# Shaping a minibinder against a mycobacterial regulator

The target is a putative transcriptional regulator from Mycobacteriales, possibly just one domain of it.

Target sequence: MSVARWGSLDWDTYAYSFGHRLLVIRKERGYSQEQLAERSGMHRNQISNLERGTSNREPFVSDPQLSTVYRLARALDVPPAYLLPDLEQHVRPRSTEQASSDSLSVVEVRLRDDLEFLRRP

Starting design, a 94-residue minibinder: HRRRRRRAEELREALLAELDALAEEQGASPPVAADARRILRLALDDLEGGVDGRPYFQHHRLVLEEVDDGPEARTERALNEHAERAYERARRAQ

Predicted structure:
Amino acid sequence: MSVARWGSLDWDTYAYSFGHRLLVIRKERGYSQEQLAERSGMHRNQISNLERGTSNREPFVSDPQLSTVYRLARALDVPPAYLLPDLEQHVRPRSTEQASSDSLSVVEVRLRDDLEFLRRP
Amino acid sequence: HRRRRRRAEELREALLAELDALAEEQGASPPVAADARRILRLALDDLEGGVDGRPYFQHHRLVLEEVDDGPEARTERALNEHAERAYERARRAQ
């Protein structure tokens, strides 16, 4: 795979982190992939691919447009930042959310806490 | 040590080649084959750097819980199970 497409980024690690966040938030909202697809105006297969971090086009890694992120965030009723990995630190070549099983668990707990906070008056 | 590093690199390439062969044998679509290979490669790269590579497999299992059972889903599961076993073989060899 050509590194030139994404510069110095190991983009696949970010695609996996995005997909993980999308999956967690969707499940916390109680939506199936089909329900989220309907709410966001997308096909279910697009939701499935985003959560996998894959694409049907070479190089087979998902790379959603920014407008896609905003459409998903609106459908999920969350700030778009919740879908974006590694926001609170300098961008590294690889997503730090994929660094360990503990990192994935921390992200899941953090997202659940953030979603609970949004419900507070 | 150069000899140990060369052996580790040889094992890595052999494991990726085994996965590629299984993907071809199973008739995996290009996206499915590419994803399984990418997951194993990333996990092995992390392992070489002293980082746990299991998160990629954990995430993929969560994704697979969402899909209907079918030929492509069964192929995808088989590749990921093989990839995870390959990763564990590499981890134990260290």

The binder meets the target mainly through its second and third helices. Helix 2 runs from the target's Phe60 past Asp12 and Tyr16 to Arg94. Helix 3 lies against the target's His20 and Leu23 and reaches Arg26 and Lys27, while helix 4 adds a salt bridge to the target's Arg52.

Every structure and change in binding here is computed, not measured. Each round makes replacements in the parent, the best design so far, and is compared with it.

## The two main helices

Round 1: what does R38Q+E66R do? Binder Arg38 forms a salt bridge with target Asp12, packs against Tyr16 and Val61 and hydrogen-bonds to the Pro59 backbone. Binder Glu66 pairs with target Arg26 and Lys27.

Prediction: Binding is greatly diminished, and the parent stays. The variant cannot be placed reliably, but removing one charge and reversing another probably breaks both sets of salt bridges.

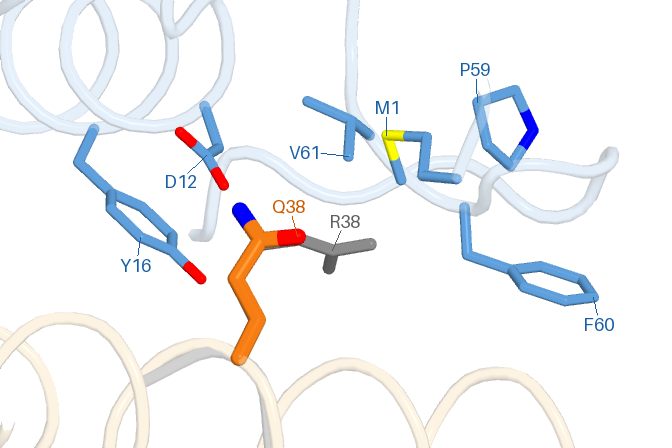
R38Q laid onto the parent's pose near target Asp12, Tyr16 and Val61, with the old side chain gray, the new one orange and target residues blue. Dashes in these pictures mark polar contacts in a single prediction; the text counts only contacts that most of the models share.

Round 2: how does L42Y+L62E fare? Binder Leu42 rests on target Asp12, Thr13 and Tyr16, and binder Leu62 on target Leu23.

Prediction: This is a poorer predicted binder. Tyr42 hydrogen-bonds to target Asp12 but leaves Tyr16, while Glu62 trades a hydrophobic contact for likely repulsion from target Glu108.

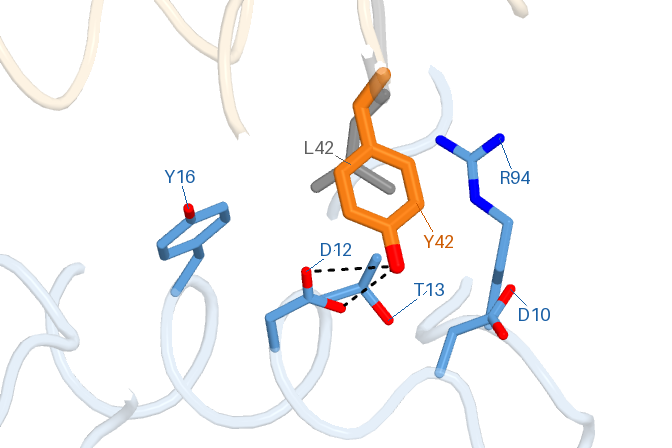
L42Y beside target Asp12, Thr13 and Tyr16.

Round 3: what about R41W+L42H+E66D? Binder Arg41 pairs with target Asp12, Leu42 covers Asp12, Thr13 and Tyr16, and Glu66 bridges Arg26 and Lys27.

Prediction: The set is computed to be unfavorable. Trp41 swaps its salt bridge for packing on target Met1, and His42 touches only Asp12. Asp66 keeps both bridges but sits near the target's like-charged Glu51. Any of these could contribute.

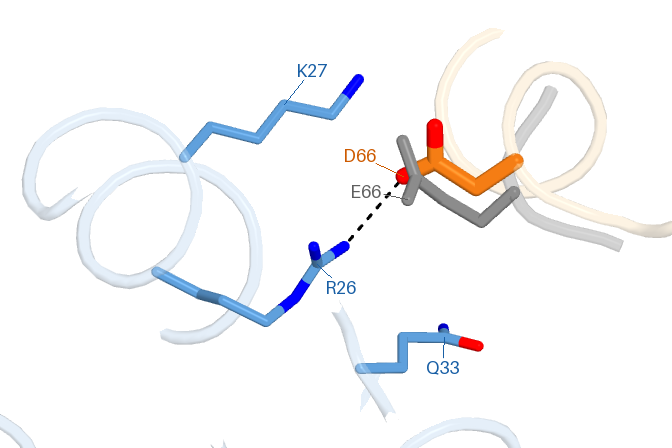
E66D with target Arg26, Lys27 and Gln33.

## Around the target's loops

Round 4: what comes of P31K+D68E? Binder Pro31 lies against target Phe60, and binder Asp68 grazes target Arg44.

Prediction: The pair is predicted to boost binding and becomes the parent. Lys31 still meets Phe60, adds packing on target Ser55 and hydrogen-bonds to Asn49 and Asn56. Glu68 makes no lasting contact, so the lysine's reach into this polar patch is the likelier cause.

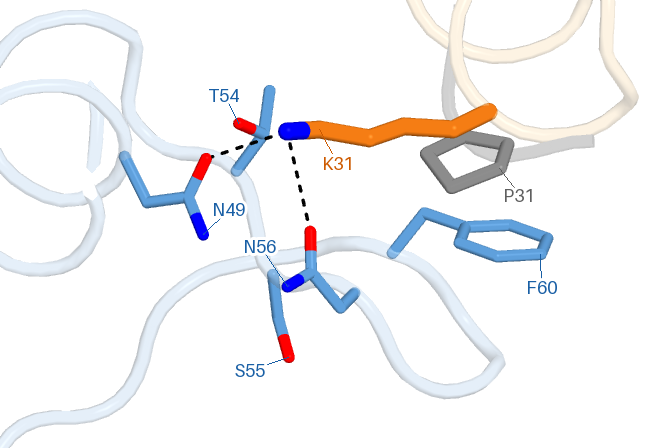
P31K among target Asn49, Ser55, Asn56 and Phe60.

Round 5: does I39V+R41W change things? Binder Ile39 touches target Tyr16, and binder Arg41 pairs with target Asp12.

Prediction: Predicted binding is about level, so the parent stays. Val39 keeps the Tyr16 contact, and Trp41 only brushes target Arg94. The Arg41 salt bridge seems dispensable here, though small gains elsewhere may offset its loss.

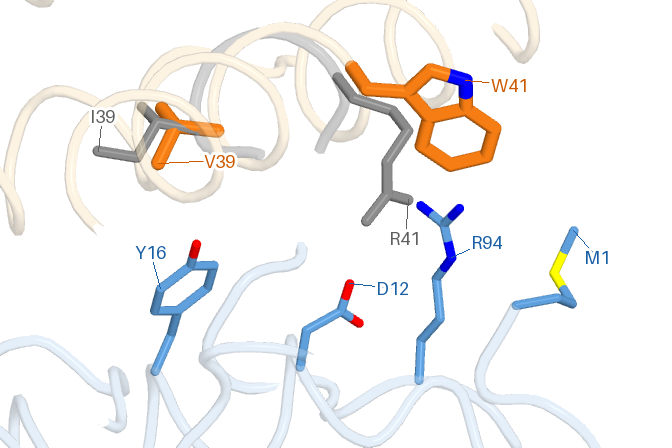
I39V+R41W near target Asp12, Tyr16 and Arg94.

Round 6: and K31A+E76Y+N80L? Binder Lys31 engages target Asn49, Ser55, Asn56 and Phe60, and binder Glu76 pairs with target Arg52. Binder Asn80 has no regular partner.

Prediction: The trio is expected to diminish binding. Ala31 retains only Phe60, Tyr76 leans on Arg52 without a salt bridge, and Leu80 stays clear of the target. The lost polar bonds are a plausible cost.

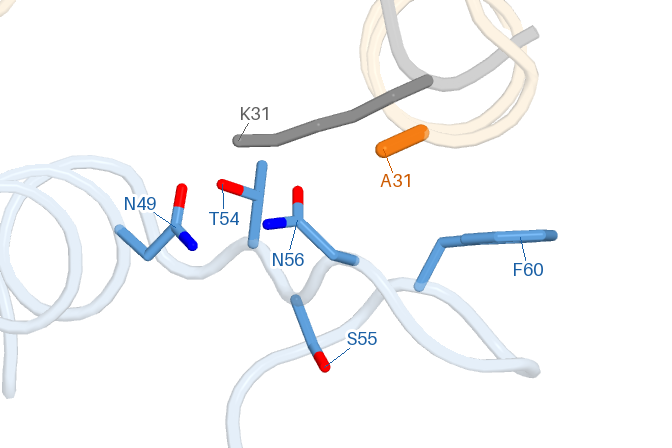
K31A facing target Asn49, Ser55, Asn56 and Phe60.

## Target Arg94, Arg52 and their surroundings

Round 7: what follows from D46Y+E76T? Binder Asp46 and Glu76 form salt bridges with target Arg94 and Arg52, respectively.

Prediction: The change is computed to be highly unfavorable, with no trustworthy pose. Neutralizing two arginine partners at once may be the reason.

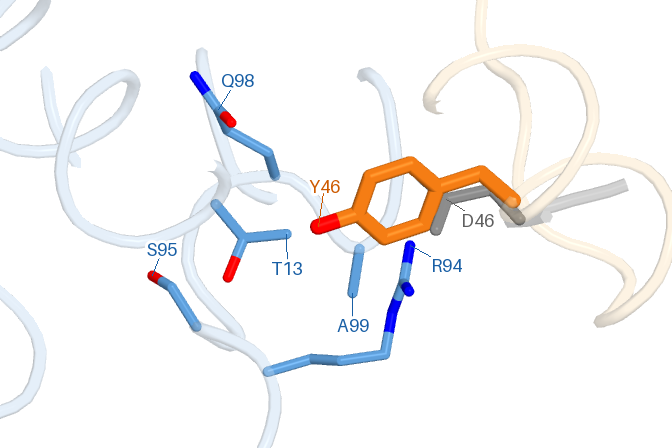
D46Y near target Thr13, Arg94 and Gln98.

Round 8: where does L42N+Q58M land? In this parent, binder Leu42 packs only against target Asp12, and binder Gln58 skims target Leu104.

Prediction: Computed binding hardly moves, and the parent is kept. Asn42 hydrogen-bonds to target Asp12 and Arg94, perhaps making up for lost packing. Met58 just brushes target Ser101.

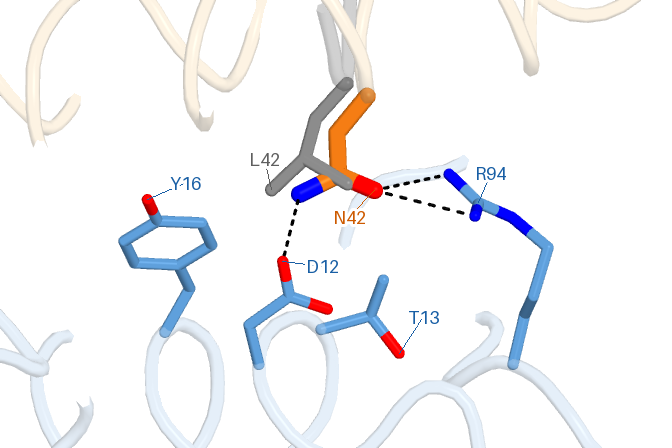
L42N with target Asp12 and Arg94.

Round 9: how about D45Q+V63A+E76R? Binder Asp45 pairs with target Arg94, while binder Val63 packs against target Arg52 and Glu76 pairs with it.

Prediction: A poorer predicted binder results. Gln45 makes a hydrogen bond in place of the salt bridge, Ala63 still touches Arg52, and Arg76 puts a positive charge beside that arginine. Worse charge matching probably contributes.

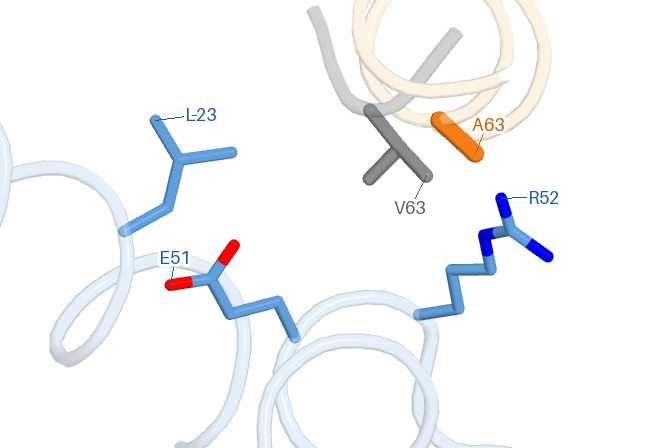
V63A near target Leu23, Glu51 and Arg52.

Round 10: what does H1S+L42M bring? Binder His1 has no lasting target contact, and binder Leu42 rests on target Asp12.

Prediction: The pair is computed to be favorable and is carried forward. Ser1 remains unengaged, but Met42 spreads over target Asp12, Thr13 and Tyr16, and its backbone hydrogen-bonds to Arg94. Flexible, unbranched methionine may follow this surface better than leucine or the rings tried earlier.

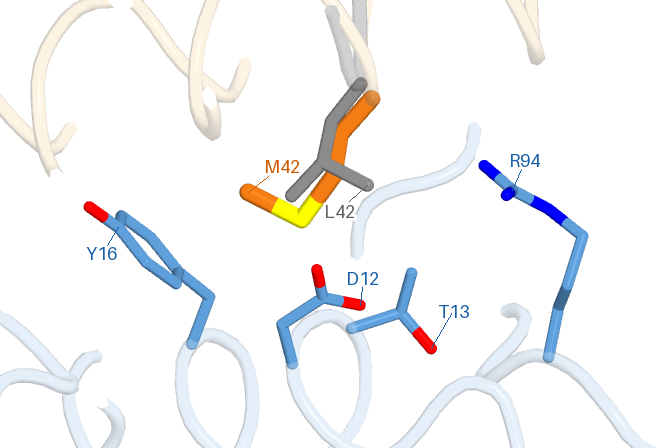
L42M against target Asp12, Thr13, Tyr16 and Arg94.

## Target Tyr16 and the Arg26–Lys27 pair

Round 11: how does D52H+L62F+E66W compare? Binder Asp52 grazes target Ser100 and Ser101, and binder Leu62 packs against target Leu23. Binder Glu66 bridges target Arg26 and Lys27 and also contacts Gln33 and Arg44.

Prediction: Binding is predicted to diminish sharply. His52 has no steady partner, Phe62 scarcely reaches Leu23, and Trp66 merely leans on Lys27. Added bulk apparently cannot make up for the lost salt bridges and packing.

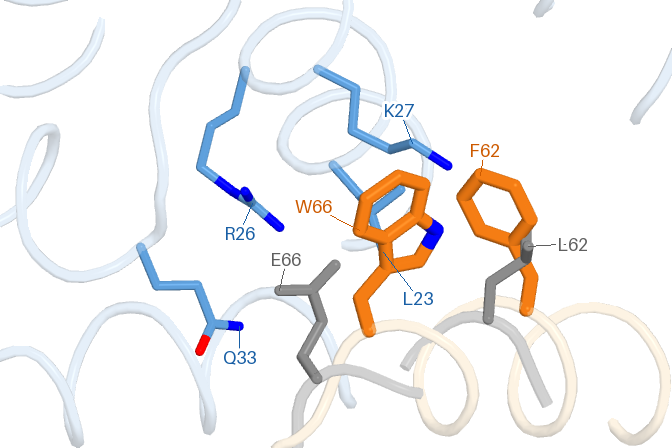
L62F+E66W with target Leu23, Arg26 and Lys27.

Round 12: what happens with I39Y+L64I+N80L? Binder Ile39 now only brushes target Tyr16, binder Leu64 skims target Arg52, and Asn80 has no steady contact.

Prediction: This is a better predicted binder and the new parent. Tyr39 packs against Tyr16 and hydrogen-bonds to the Arg52 backbone, linking two parts of the target. That is the likeliest gain, since neither Ile64 nor Leu80 holds a contact.

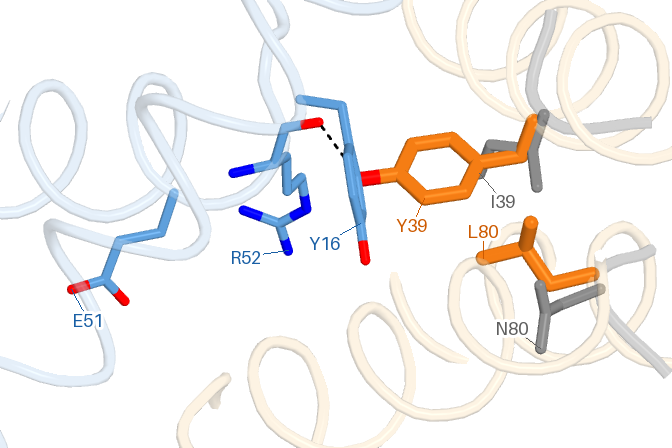
I39Y+N80L, with target Tyr16, Glu51 and Arg52.

Round 13: what of E66D+P71R? Binder Glu66 pairs with target Arg26 and Lys27 and rests on Gln33. Binder Pro71 has no regular partner.

Prediction: The pair is computed to be strongly unfavorable. The shorter Asp66 holds only Arg26, so reach may matter. Arg71 makes no steady contact, but losing the proline could affect the binder's own shape.

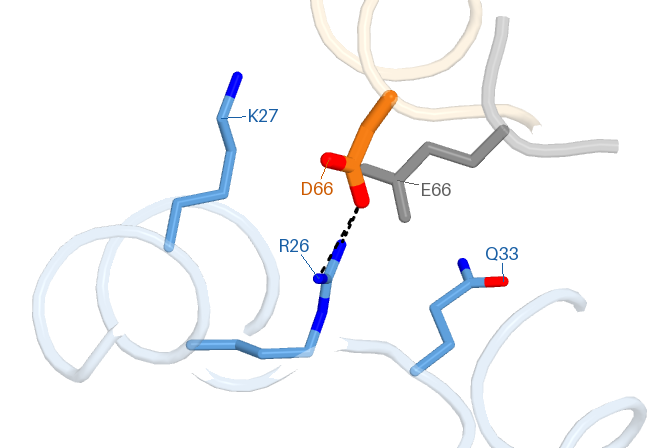
E66D facing target Arg26, Lys27 and Gln33.

Round 14: how does Y56P+E66D turn out? Binder Tyr56 packs against target Tyr16, and binder Glu66 engages target Arg26, Lys27 and Gln33.

Prediction: It is a much poorer predicted binder. Pro56 hardly meets Tyr16 and may strain helix 3. Asp66 bridges only Arg26, rests on Lys27 and approaches target Glu51, which probably repels it.

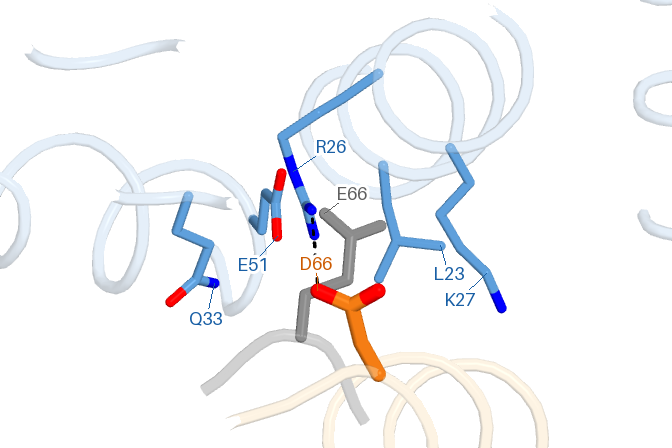
E66D near target Arg26, Lys27 and Glu51, with the parent laid onto the new pose.

Round 15: and A34Y+M42E? Binder Ala34 touches target Phe60. Binder Met42 covers target Asp12, Thr13 and Tyr16, with a backbone bond to Arg94.

Prediction: Expected binding falls steeply. Tyr34 still meets Phe60. Glu42 gains a salt bridge to Arg94, but gives up the packing and sits beside negative Asp12, probably a poor trade.

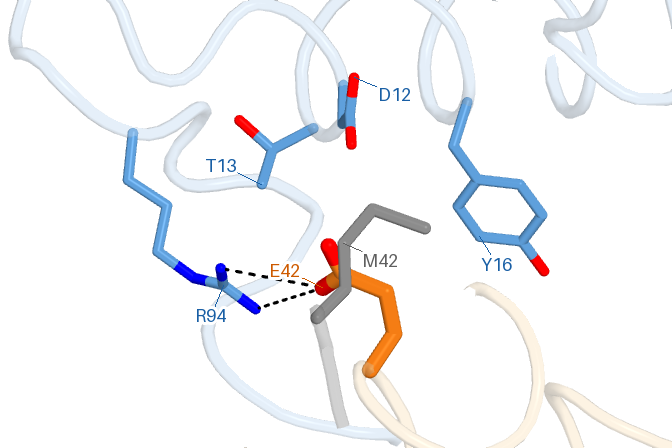
M42E among target Asp12, Thr13, Tyr16 and Arg94.

Round 16: what does R6E+E66D+V67T do? Binder Arg6 has no steady contact, and Glu66 engages target Arg26, Lys27 and Gln33. Binder Val67 grazes target Arg44, Ser48 and Arg52.

Prediction: The set is predicted to diminish binding greatly. Glu6 stays unengaged, Thr67 hydrogen-bonds to Arg52, and Asp66 keeps both salt bridges while losing Gln33. Binder contacts at positions 30 and 31 also shift, but none of this clearly explains so large a drop.

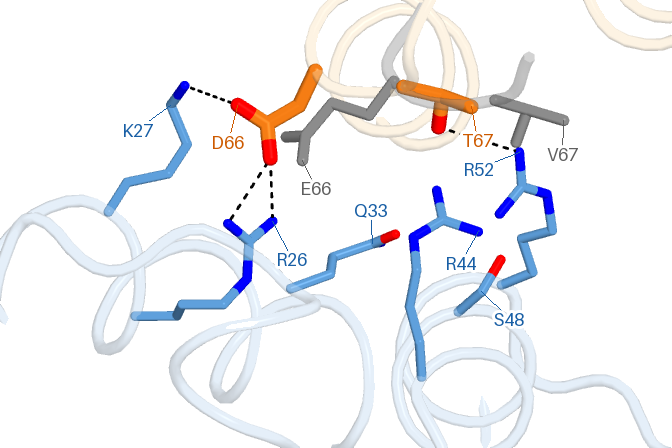
E66D+V67T with target Arg26, Lys27 and Arg52.

## Helix 2 from Phe60 to Tyr16 on the target

Round 17: how does R38K+D52F fare? Binder Arg38 packs against target Asp12 and Val61 and hydrogen-bonds to the Phe60 backbone. Binder Asp52 brushes target Gln98.

Prediction: This is computed to be very unfavorable, and the pose is unreliable. Lysine keeps the charge, so arginine's shape and hydrogen bonding may matter, although Phe52 could also be responsible.

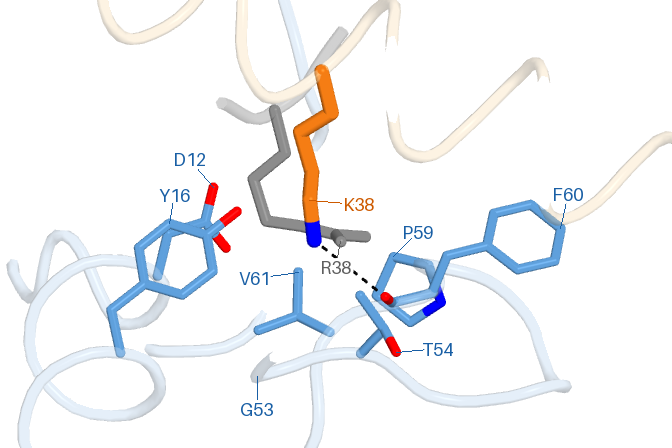
R38K near target Asp12, Phe60 and Val61.

Round 18: what about R38E+V63I? Binder Arg38 contacts target Asp12, Phe60 and Val61, and binder Val63 sits against target Leu23, Glu51 and Arg52.

Prediction: The variant is a far poorer predicted binder. Its pose shifts, Glu38 has no steady partner, and Ile63 keeps Leu23 and Arg52 but not Glu51. Losing the arginine may unseat helix 2.

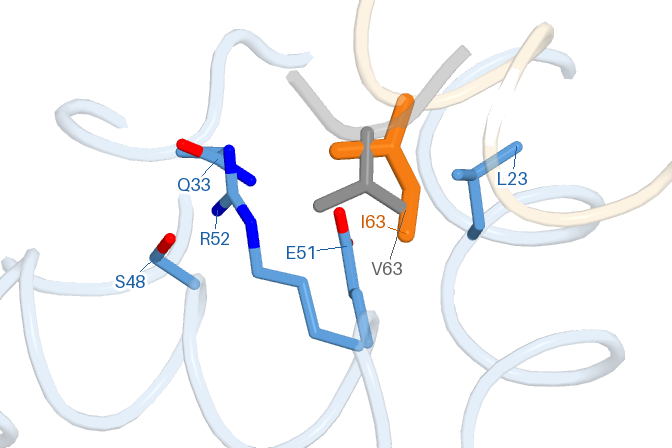
V63I with target Leu23, Glu51 and Arg52.

Round 19: what comes of P30M+Y39V? Binder Pro30 rests on target Phe60. Binder Tyr39 packs against target Tyr16 and bonds to the Arg52 backbone.

Prediction: Modelled binding is diminished. Met30 and Val39 keep the packing partners, but the hydrogen bond disappears. This fits round 5, where valine and isoleucine, both unable to make that bond, look interchangeable.

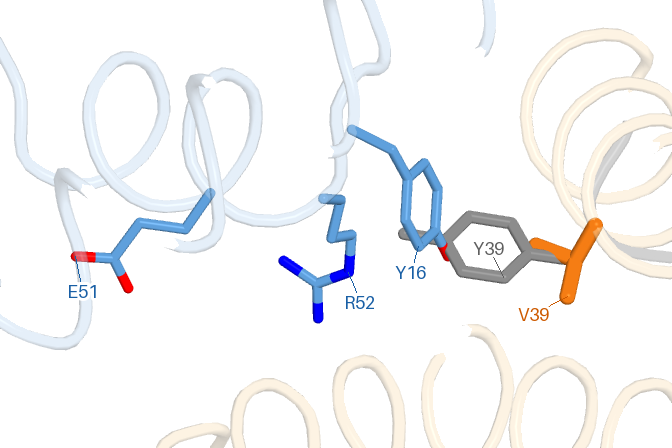
Y39V beside target Tyr16 and Arg52.

## What the target wants

The best design is the round 12 parent, carrying H1S+P31K+I39Y+L42M+L64I+D68E+N80L. It is a far better predicted binder than the start, with a confidently modelled interface.

Final sequence: SRRRRRRAEELREALLAELDALAEEQGASPKVAADARRYLRMALDDLEGGVDGRPYFQHHRLVIEEVEDGPEARTERALLEHAERAYERARRAQ

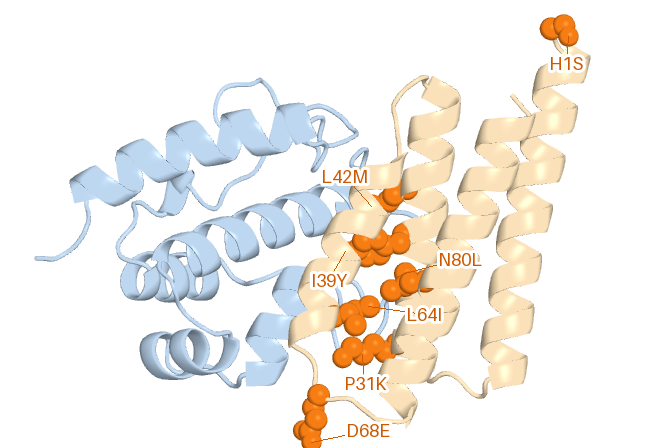
The final complex, with the target pale blue, the binder pale orange and side chains that differ from the start as orange spheres.

Replacements always come in groups here, so each position's role is inferred. On binder helix 2, the predictions favor lysine at 31 to reach target Asn49 and Asn56, and arginine at 38 between target Asp12 and the Phe60 backbone. They favor tyrosine at 39 to join target Tyr16 and Arg52, and flexible, uncharged methionine at 42 over target Asp12, Thr13 and Tyr16.

They also favor keeping acids opposite the target's basic residues: binder Asp45 and Asp46 for Arg94, Glu76 for Arg52, and Glu66 for Arg26 and Lys27. Binder Tyr56 on target Tyr16, and Leu62 and Val63 on target Leu23, supply hydrophobic packing.

The predictions argue against replacing binder Arg38 or Glu66, even with the same charge, and against rings or an acid at binder position 42. Putting like charges face to face, or giving up a salt bridge at 66 or 76 for bulk, also looks unfavorable.